Side-chain changes in a nanobody modelled against a bacterial LacI/GalR-like sensor domain

The starting design was a 124-residue nanobody (VHH), modelled against the side of a bacterial LacI/GalR-like sensor domain-containing protein, where helices adjoin strands and loops. All structures and binding effects described here were predicted by computation, and none was measured.

Target sequence: MLQRGVDGLVLSTAREGDDFAQELTDRGVPFVLALRSDGKSLVSAGDDVLGGYLATRHLLDLGHQRIGIIAGPPYASSSRGRLAGYFQALAEAGLAADPALVVESTFGIDSGAEAAEHLMALPARPTAVFAVNDNTAIGALSALARLGLSVPGDVSLVGYNDIPIVSRLPVPLTSVRVPFDQIAADALDLLTRGPSSPQDRIRRAAPTLIPRRTTAPPGGKPA

Starting nanobody: QVQLQESGGGLVQAGESLRLSCAASGGTFSIIAMGWFRQAPGKEREFVASILWDDPTTYAMDFVKGRFTISRDNSKNTLYLQMNSLKPEDTAVYYCAALVVYRRGGRNVYYLYWGQGTQVTVSS

Structure prediction before any mutation:
């Protein structure tokens, strides 16, 4: 490693409160966090605030007003950012933030299904749901089907990441595309060359919204 | 209940600077993000800038980049907005907003709180 001029780790599963990054710091091991942040380390990630904003803005632009969100755990910087973007979009549209429309998941398919069932059971149920990753969106699709609700006819749904399978679903999923190639390139550059300034310790790549077939204007009244 | 106390607004001349502050208090909570919005007379509320609370990454609209700097002091639960090179079109009521999370009954509950607003007036 010393003979090649590059030595270090790229970590892709960091979360707030994770002692592993601190342990590496204490040992003097060079590393970069990818996709998530712990608030202290070198980071290469997507712009999760922008991504959450774009997902929500898309639904607002279609005319939705009651938009549920299936969030991830609060220890994940990606979930915190996407949730912040969701609230920013609602605030700009002059819509009240209803805490009942935020349901936490574990980023998984099963927890996404449970969260969608919870949202659909609300007295005034949302007409659209932003699931903070594609796995929770897939879980939501399964739950909506079991409830006899059509997507997008009864409920619009947006996912996040744009993983390969979601373009091939029977109703292809509207999702936020994360520029993973740029994130990987920036992570390698931070690891090998280091940041050029204190502000360059964190690099955020802009995501894009990919409209498919799971979003439409509200087809009926909010429940 | 979280309370947001804004300060630092006032009347200034074009080209001058102001520093807004927003302190969050009131019970046990964790801050996810804080930010500034503004509303000029007869206009809709617009986003200005925000910061993730445990991540130094900031987000700001293009119309203020290079002029406004958002920052925070986590030990005081206080958000700041340094506004330089102020223009008459920056005249507005500036609102602090905080996205917080509470732990209640084994679940996380998320709230968006607003301050009362502070007037910034920029004369030519």
């Amino acid at each position: 490693m010393l003979q090649r001029g590059v030595d270090g780790l790229v970590l892709s599963t960091a979360r707030e409160g994770d002692d592993f990054a601190q342990e590496l710091t204490d040992r003097g091991v060079p590393f970069v966090l990818a996709l998530r942040s712990d608030g202290k380390s070198l980071v290469s990630a997507g712009d999760d605030v922008l991504g959450g904003y774009l997902a929500t803005r898309h639904l607002l632009d279609l005319g939705h007003q009651r938009i549920g969100i299936i969030a991830g755990p609060p220890y994940a910087s990606s979930s915190r950012g996407r949730l912040a973007g969701y609230f920013q979009a609602l605030a700009e549209a002059g819509l009240a933030a209803d805490p009942a429309l935020v349901v936490e998941s574990t980023f998984g398919i099963d927890s996404g299904a449970e969260a969608a069932e919870h949202l659909m059971a609300l007295p005034a149920r949302p007409t659209a749901v932003f699931a903070v990753n594609d796995n929770t969106a897939i879980g939501a699709l399964s739950a909506l089907a079991r409830l006899g609700l059509s997507v997008p006819g009864d409920v619009s749904l947006v996912g996040y990441n744009d993983i390969p399978i979601v373009s091939r679903l029977p109703v292809p999923l509207t999702s936020v595309r994360v520029p993973f190639d740029q994130i990987a390139a920036d992570a390698l550059d931070l690891l090998t060359r280091g940041p050029s300034s204190p502000q360059d310790r964190i690099r955020r790549a802009a995501p894009t919204l990919i409209p498919r077939r799971t979003t439409a204007p509200p087809g009926g009244k909010p429940a | 209940q979280v309370q947001l106390q804004e300060s630092g607004g006032g009347l200034v001349q074009a080209g001058e600077s102001l520093r807004l502050s927003c302190a969050a208090s009131g019970g046990t909570f964790s801050i996810i993000a804080m930010g500034w919005f503004r509303q000029a007379p007869g206009k809709e509320r617009e986003f200005v800038a925000s910061i993730l609370w445990d991540d130094p990454t900031t987000y700001a609209m293009d119309f203020v980049k290079g002029r406004f700097t958002i920052s925070r002091d986590n030990s005081k639960n206080t958000l700041y907005l340094q506004m330089n090179s102020l223009k008459p079109e920056d005249t507005a009521v500036y609102y602090c907003a905080a996205l917080v999370v509470y732990r209640r009954g084994g679940r996380n509950v998320y709230y968006l709180y607003w301050g009362q607003g502070t007037q910034v007036t920029v004369s030519s």

Residues are numbered sequentially along each chain, without an antibody numbering scheme. The binder's CDR3 lay over a largely nonpolar patch formed by target L83, A84, F87, A97, P99 and V102, with binder N108 and Y110 hydrogen-bonded to target E104. Framework residues F37, F47 and W114 covered target Q88, A91 and E92. In CDR1, I32 rested against target R80, while CDR2 placed L52 on target V49 and G81, and D55 and T57 beside target R204. Each design below mutated the running best and was compared with it.

1. N108→G and L112→I altered CDR3, where the asparagine had touched target P74 and hydrogen-bonded to E104, and the leucine had rested on target F87 and A97. The design ranked worse. Isoleucine kept the leucine's contacts, but glycine only grazed target E104. Losing the amide's hydrogen bond was the likelier cost, even though binder R103 gained a salt bridge to that glutamate.

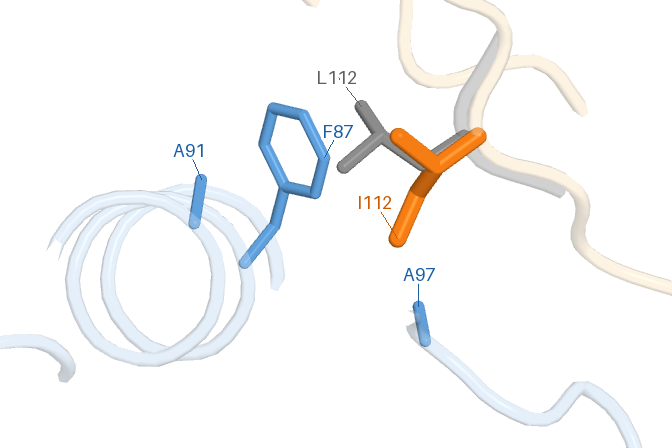
L112→I is shown with target F87, A91 and A97; close-ups draw the old side chain gray, the new one orange and target residues blue. Dashes in these pictures mark polar contacts in a single prediction; the discussion ignores those that don't recur across predictions.

2. A33→S replaced a residue that brushed target A84, and T57→Q one that hydrogen-bonded to target R204. Predicted affinity was higher, and this became the running best. Serine remained peripheral, whereas glutamine kept the hydrogen bond and also lay against the arginine. Its longer reach may explain the gain, although neither mutation was tested alone.

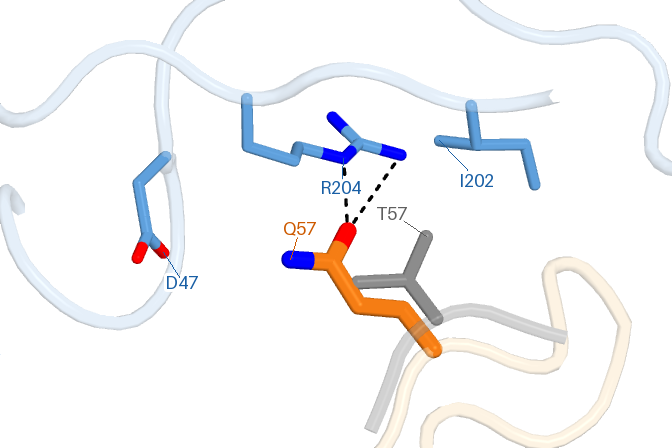
T57→Q is shown with target D47, I202 and R204.

3. S33→V and D54→N changed the serine near target A84 and an aspartate close to the like-charged target E16. Computed binding fell sharply, and no reliable pose emerged. Removing a repulsion seems harmless in itself, so the branched valine may have crowded its site, but there were no contacts to confirm this.

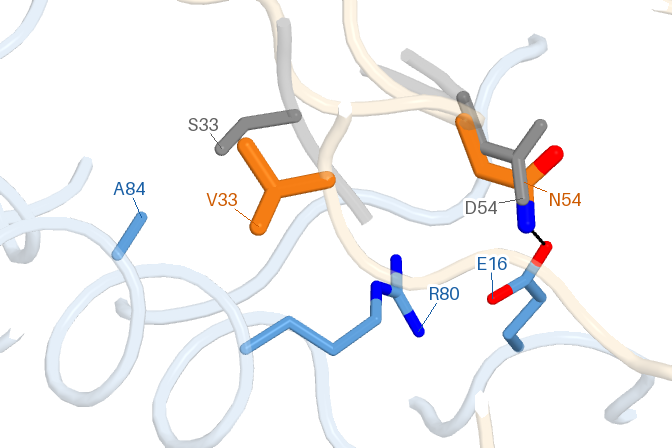
D54→N and S33→V are shown with target E16, R80 and A84.

4. D54→Q changed the same aspartate beside target E16, while L112→A shortened the leucine on target F87 and A97. The design came out ahead in the prediction and became the running best. Glutamine lay against target R80 and hydrogen-bonded to it, and binder D55 formed a salt bridge with that arginine. These interactions may have offset thinner CDR3 packing, since A112 touched only target F87 and binder L99 lost target A84.

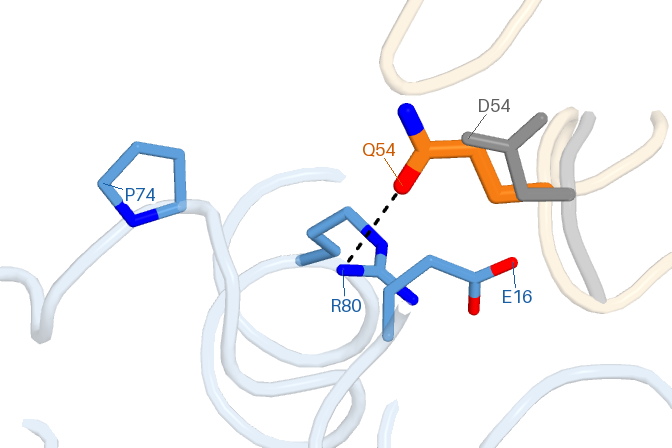
D54→Q is shown with target E16, P74 and R80.

5. L99→G, Y110→W and Y111→F were combined. The leucine had covered target L83 and F87; Y110 had touched target L83 and V102 and hydrogen-bonded to E104; Y111 had rested on target P99. The result ranked far worse, with no dependable placement. Stripping away the leucine's nonpolar surface or substituting a bulkier ring at 110 could each have disrupted CDR3.

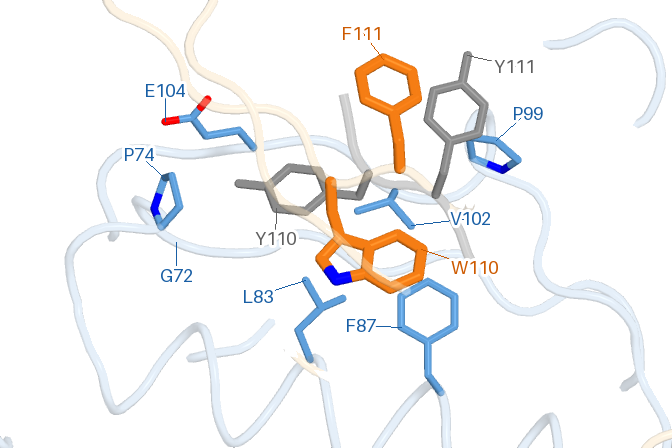
Y110→W and Y111→F are shown with target G72, P74, L83, F87, P99, V102 and E104.

6. Q54→V and N108→K replaced amides hydrogen-bonded to target R80 and E104, respectively. Predicted affinity was much lower, and the binder could not be placed with confidence. Valine has no side-chain hydrogen-bonding group, and lysine's charge, though complementary to the glutamate, evidently did not rescue the pair.

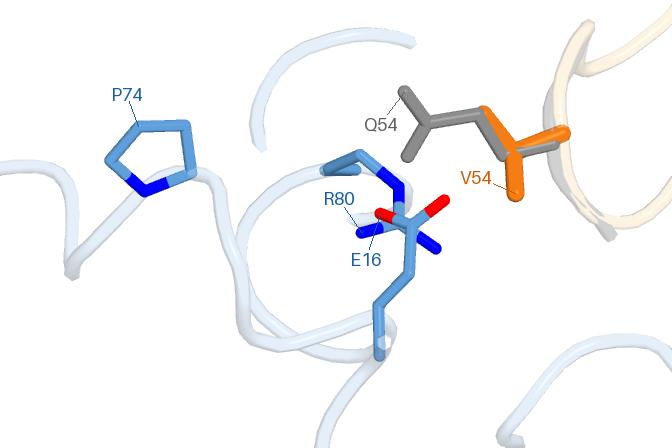
Q54→V is shown with target E16, P74 and R80.

7. Q54→D replaced the glutamine on target R80, and V109→P changed a CDR3 residue without a persistent target contact. This design fell far behind in the prediction and yielded no trustworthy pose. Because aspartate had been accommodated earlier, proline was the stronger suspect: it may have distorted the backbone between binder N108 and Y110.

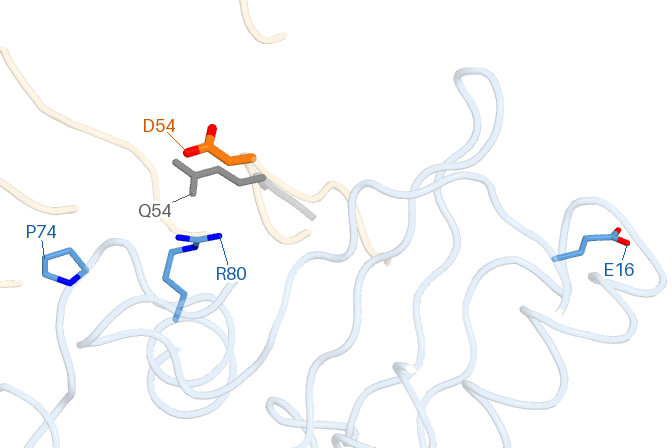
Q54→D is shown with target E16, P74 and R80.

8. D55→W and N108→R changed the aspartate paired with target R80 and the asparagine against target P74 and E104. Computed binding dropped steeply, leaving the pose uncertain. Tryptophan could not preserve the salt bridge, and both new side chains may have been too large, though their effects could not be separated.

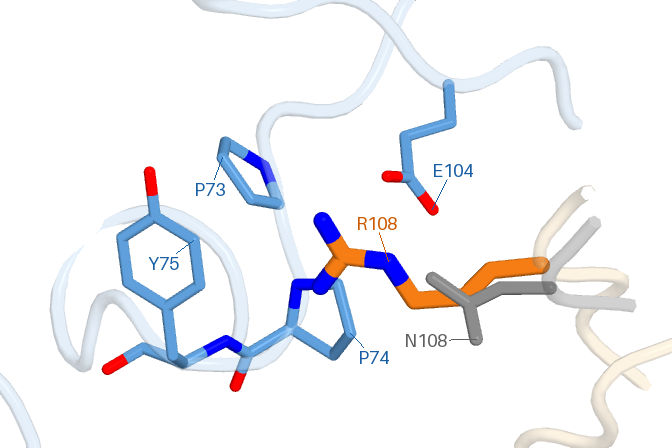
N108→R is shown laid onto the earlier design's pose, with target P73, P74, Y75 and E104.

9. Y110→L and Y111→K replaced the tyrosine spanning target L83, V102 and E104 and its neighbour on target P99. The design ranked much worse. Both replacements kept the nonpolar contacts, but leucine offered no hydrogen bond to target E104, and binder N108 packed less closely there. Position 110 thus seemed to need more than hydrophobicity, although lysine may also have contributed.

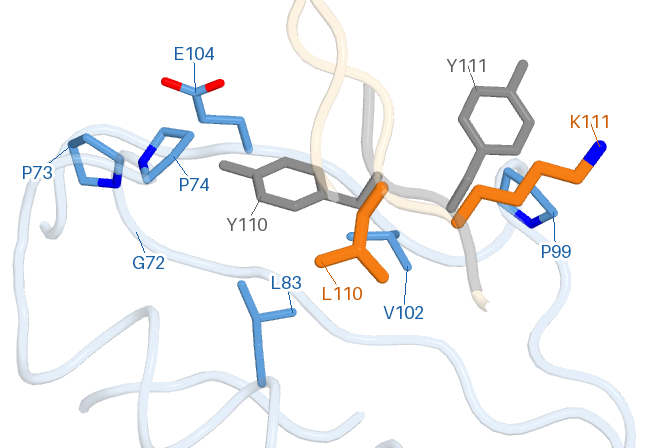
Y110→L and Y111→K are shown with target G72, P73, P74, L83, P99, V102 and E104.

10. I32→Q changed the residue resting on target R80, and Y59→F a CDR2 tyrosine that by then touched target V49 and hydrogen-bonded to D47. Predicted affinity was far lower. Q32 still met the arginine, but F59 kept only target V49. Binder Q54 also lost its hydrogen bond to target R80, and binder N108 left target P74. The missing polar interactions plausibly accounted for the decline.

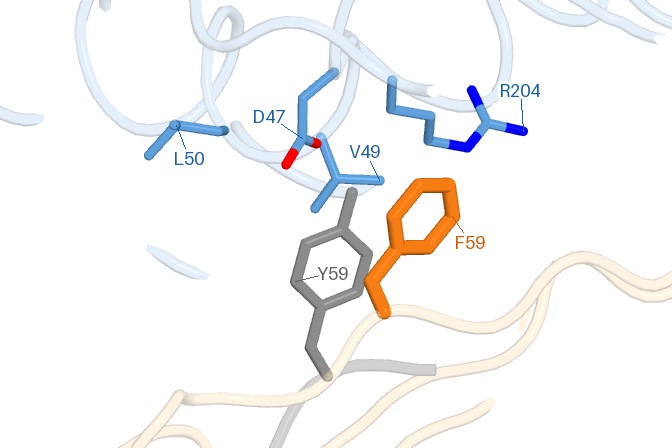
Y59→F is shown with target D47, V49, L50 and R204.

11. L52→Y enlarged the residue on target V49 and G81, while N108→G and Y110→F changed the side chains hydrogen-bonded to target E104. The design came out far behind in the prediction. Its pose shifted, with Y52 also reaching target R80 and A84, and only the G108 backbone retaining a hydrogen bond to the glutamate from these positions. The salt bridge from binder D55 and the hydrogen bond from binder Y59 were lost. New contacts apparently did not compensate for the displacement.

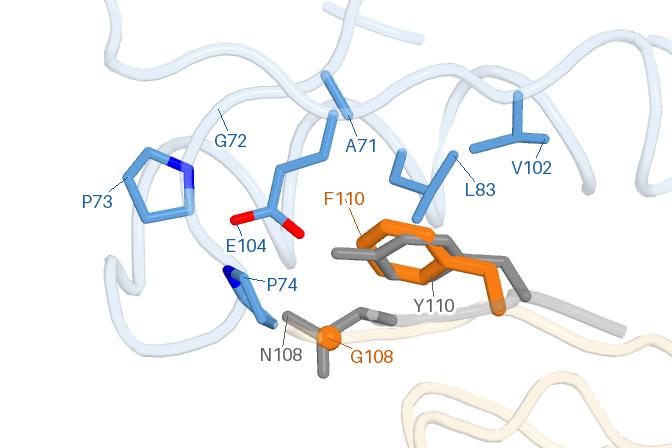
Y110→F and N108→G are shown with target A71, G72, P73, P74, L83, V102 and E104.

12. Q54→D, Y111→D and A112→Y replaced residues touching target R80, P99 and F87, respectively. Computed binding went up, giving a new running best. Y112 covered target F87 and A91, binder L99 regained target A84, and binder F37 met target E92. D111 still touched the proline, while D54 again sat near target E16. Fuller packing on the helix probably outweighed that repulsion, although no mutation was isolated.

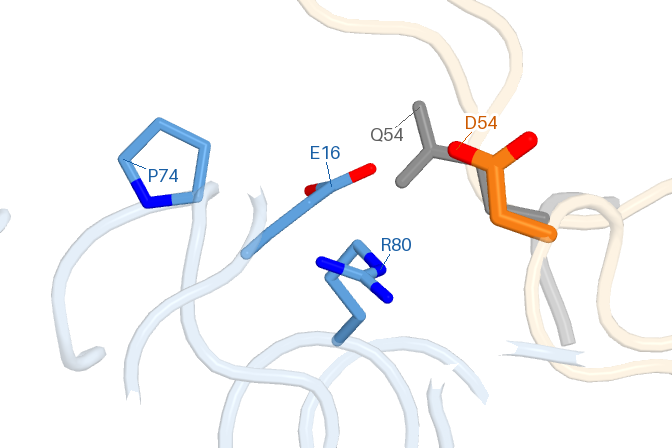
Q54→D is shown with target E16, P74 and R80.

13. D55→E, D111→E and Y112→E put glutamates in place of residues meeting target R80, P99, and F87 with A91, respectively. The design ranked worse. E55 formed salt bridges with both target R80 and R204, and E111 stayed on the proline, but E112 lost target A91 and binder L99 lost target A84. A charge against the nonpolar patch may have cost more than the extra salt bridge supplied.

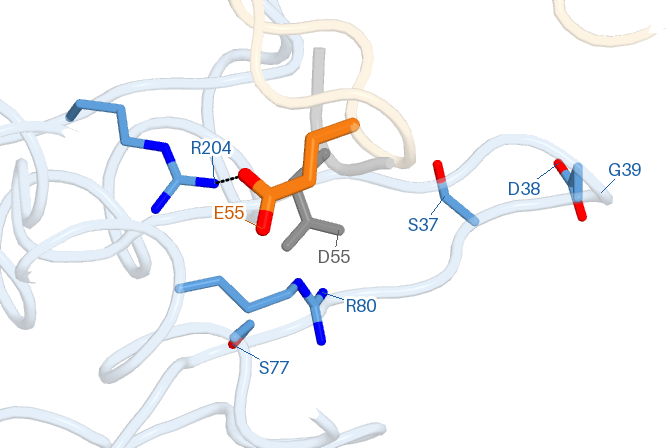
D55→E is shown with target S37, D38, G39, S77, R80 and R204.

14. D54→Y and N108→Y replaced the aspartate near target E16 and the asparagine hydrogen-bonded to target E104. Predicted affinity was lower. Y54 made only glancing contact with target E16 and R80, while Y108 settled on target P74. Neither it nor binder Y110 now hydrogen-bonded to target E104, suggesting that the larger ring had disturbed this polar site.

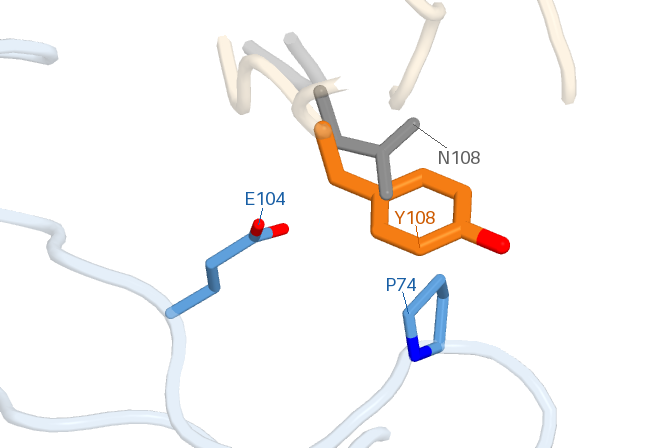
N108→Y is shown with target P74 and E104.

15. L99→V shortened the residue covering target L83, A84 and F87, and N108→H changed a partner of target E104. Computed binding went down markedly. Histidine preserved the hydrogen bond and touched target P74, whereas valine reached only target F87. The contacts therefore pointed to an underfilled patch as the likelier cause.

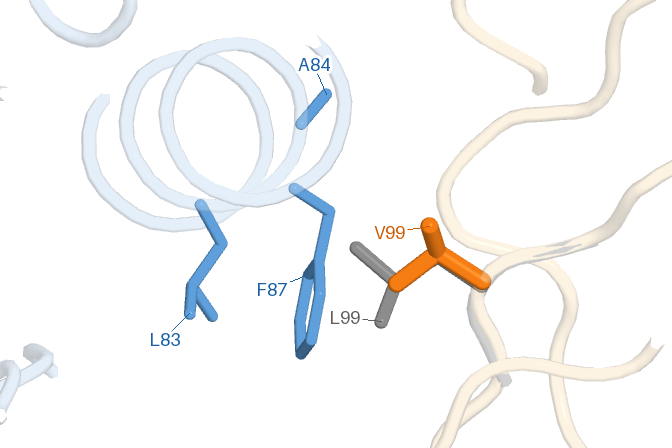
L99→V is shown with target L83, A84 and F87.

16. D55→L and N108→D replaced the residues salt-bridged to target R80 and hydrogen-bonded to target E104. The design came out behind in the prediction. Leucine merely skimmed target R204, and D108 touched target P74 but brought negative charge close to E104. Both the lost attraction and the new repulsion probably mattered.

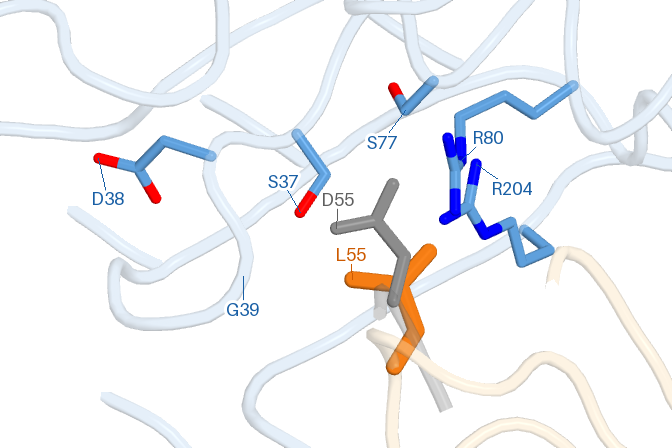
D55→L is shown with target S37, D38, G39, S77, R80 and R204.

Design 12 was the best overall, with a confidently modelled interface and a far better predicted rank than the start. It carried A33→S, T57→Q, Y111→D and L112→Y, position 54 having returned to aspartate.

Final nanobody: QVQLQESGGGLVQAGESLRLSCAASGGTFSIISMGWFRQAPGKEREFVASILWDDPQTYAMDFVKGRFTISRDNSKNTLYLQMNSLKPEDTAVYYCAALVVYRRGGRNVYDYYWGQGTQVTVSS

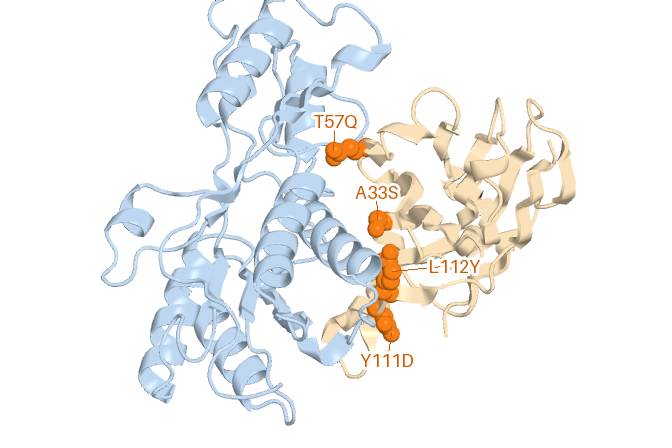
The final complex is shown with the target pale blue, the binder pale orange and side chains differing from the start as orange spheres.

Because mutations were always combined, preferences at single positions remain inferences. The predictions favored nonpolar coverage of target L83, A84, F87 and A91 by leucine at binder position 99 and tyrosine at 112, flanked by the framework aromatics. At target E104 they favored a compact, neutral hydrogen-bond donor at binder 108 and tyrosine at 110, which combined packing with a hydroxyl. In CDR2 they favored leucine at 52, an acid at 55 facing target R80, and glutamine at 57 reaching target R204 and D47, with tyrosine retained at 59. Binder position 54 accommodated aspartate or glutamine, and 111 tyrosine or aspartate. The predictions argued against shortening 99, removing the hydroxyls at 59 or 110, and placing charge at 108 or 112, and more tentatively against bulk at 33 or 52 and proline at 109.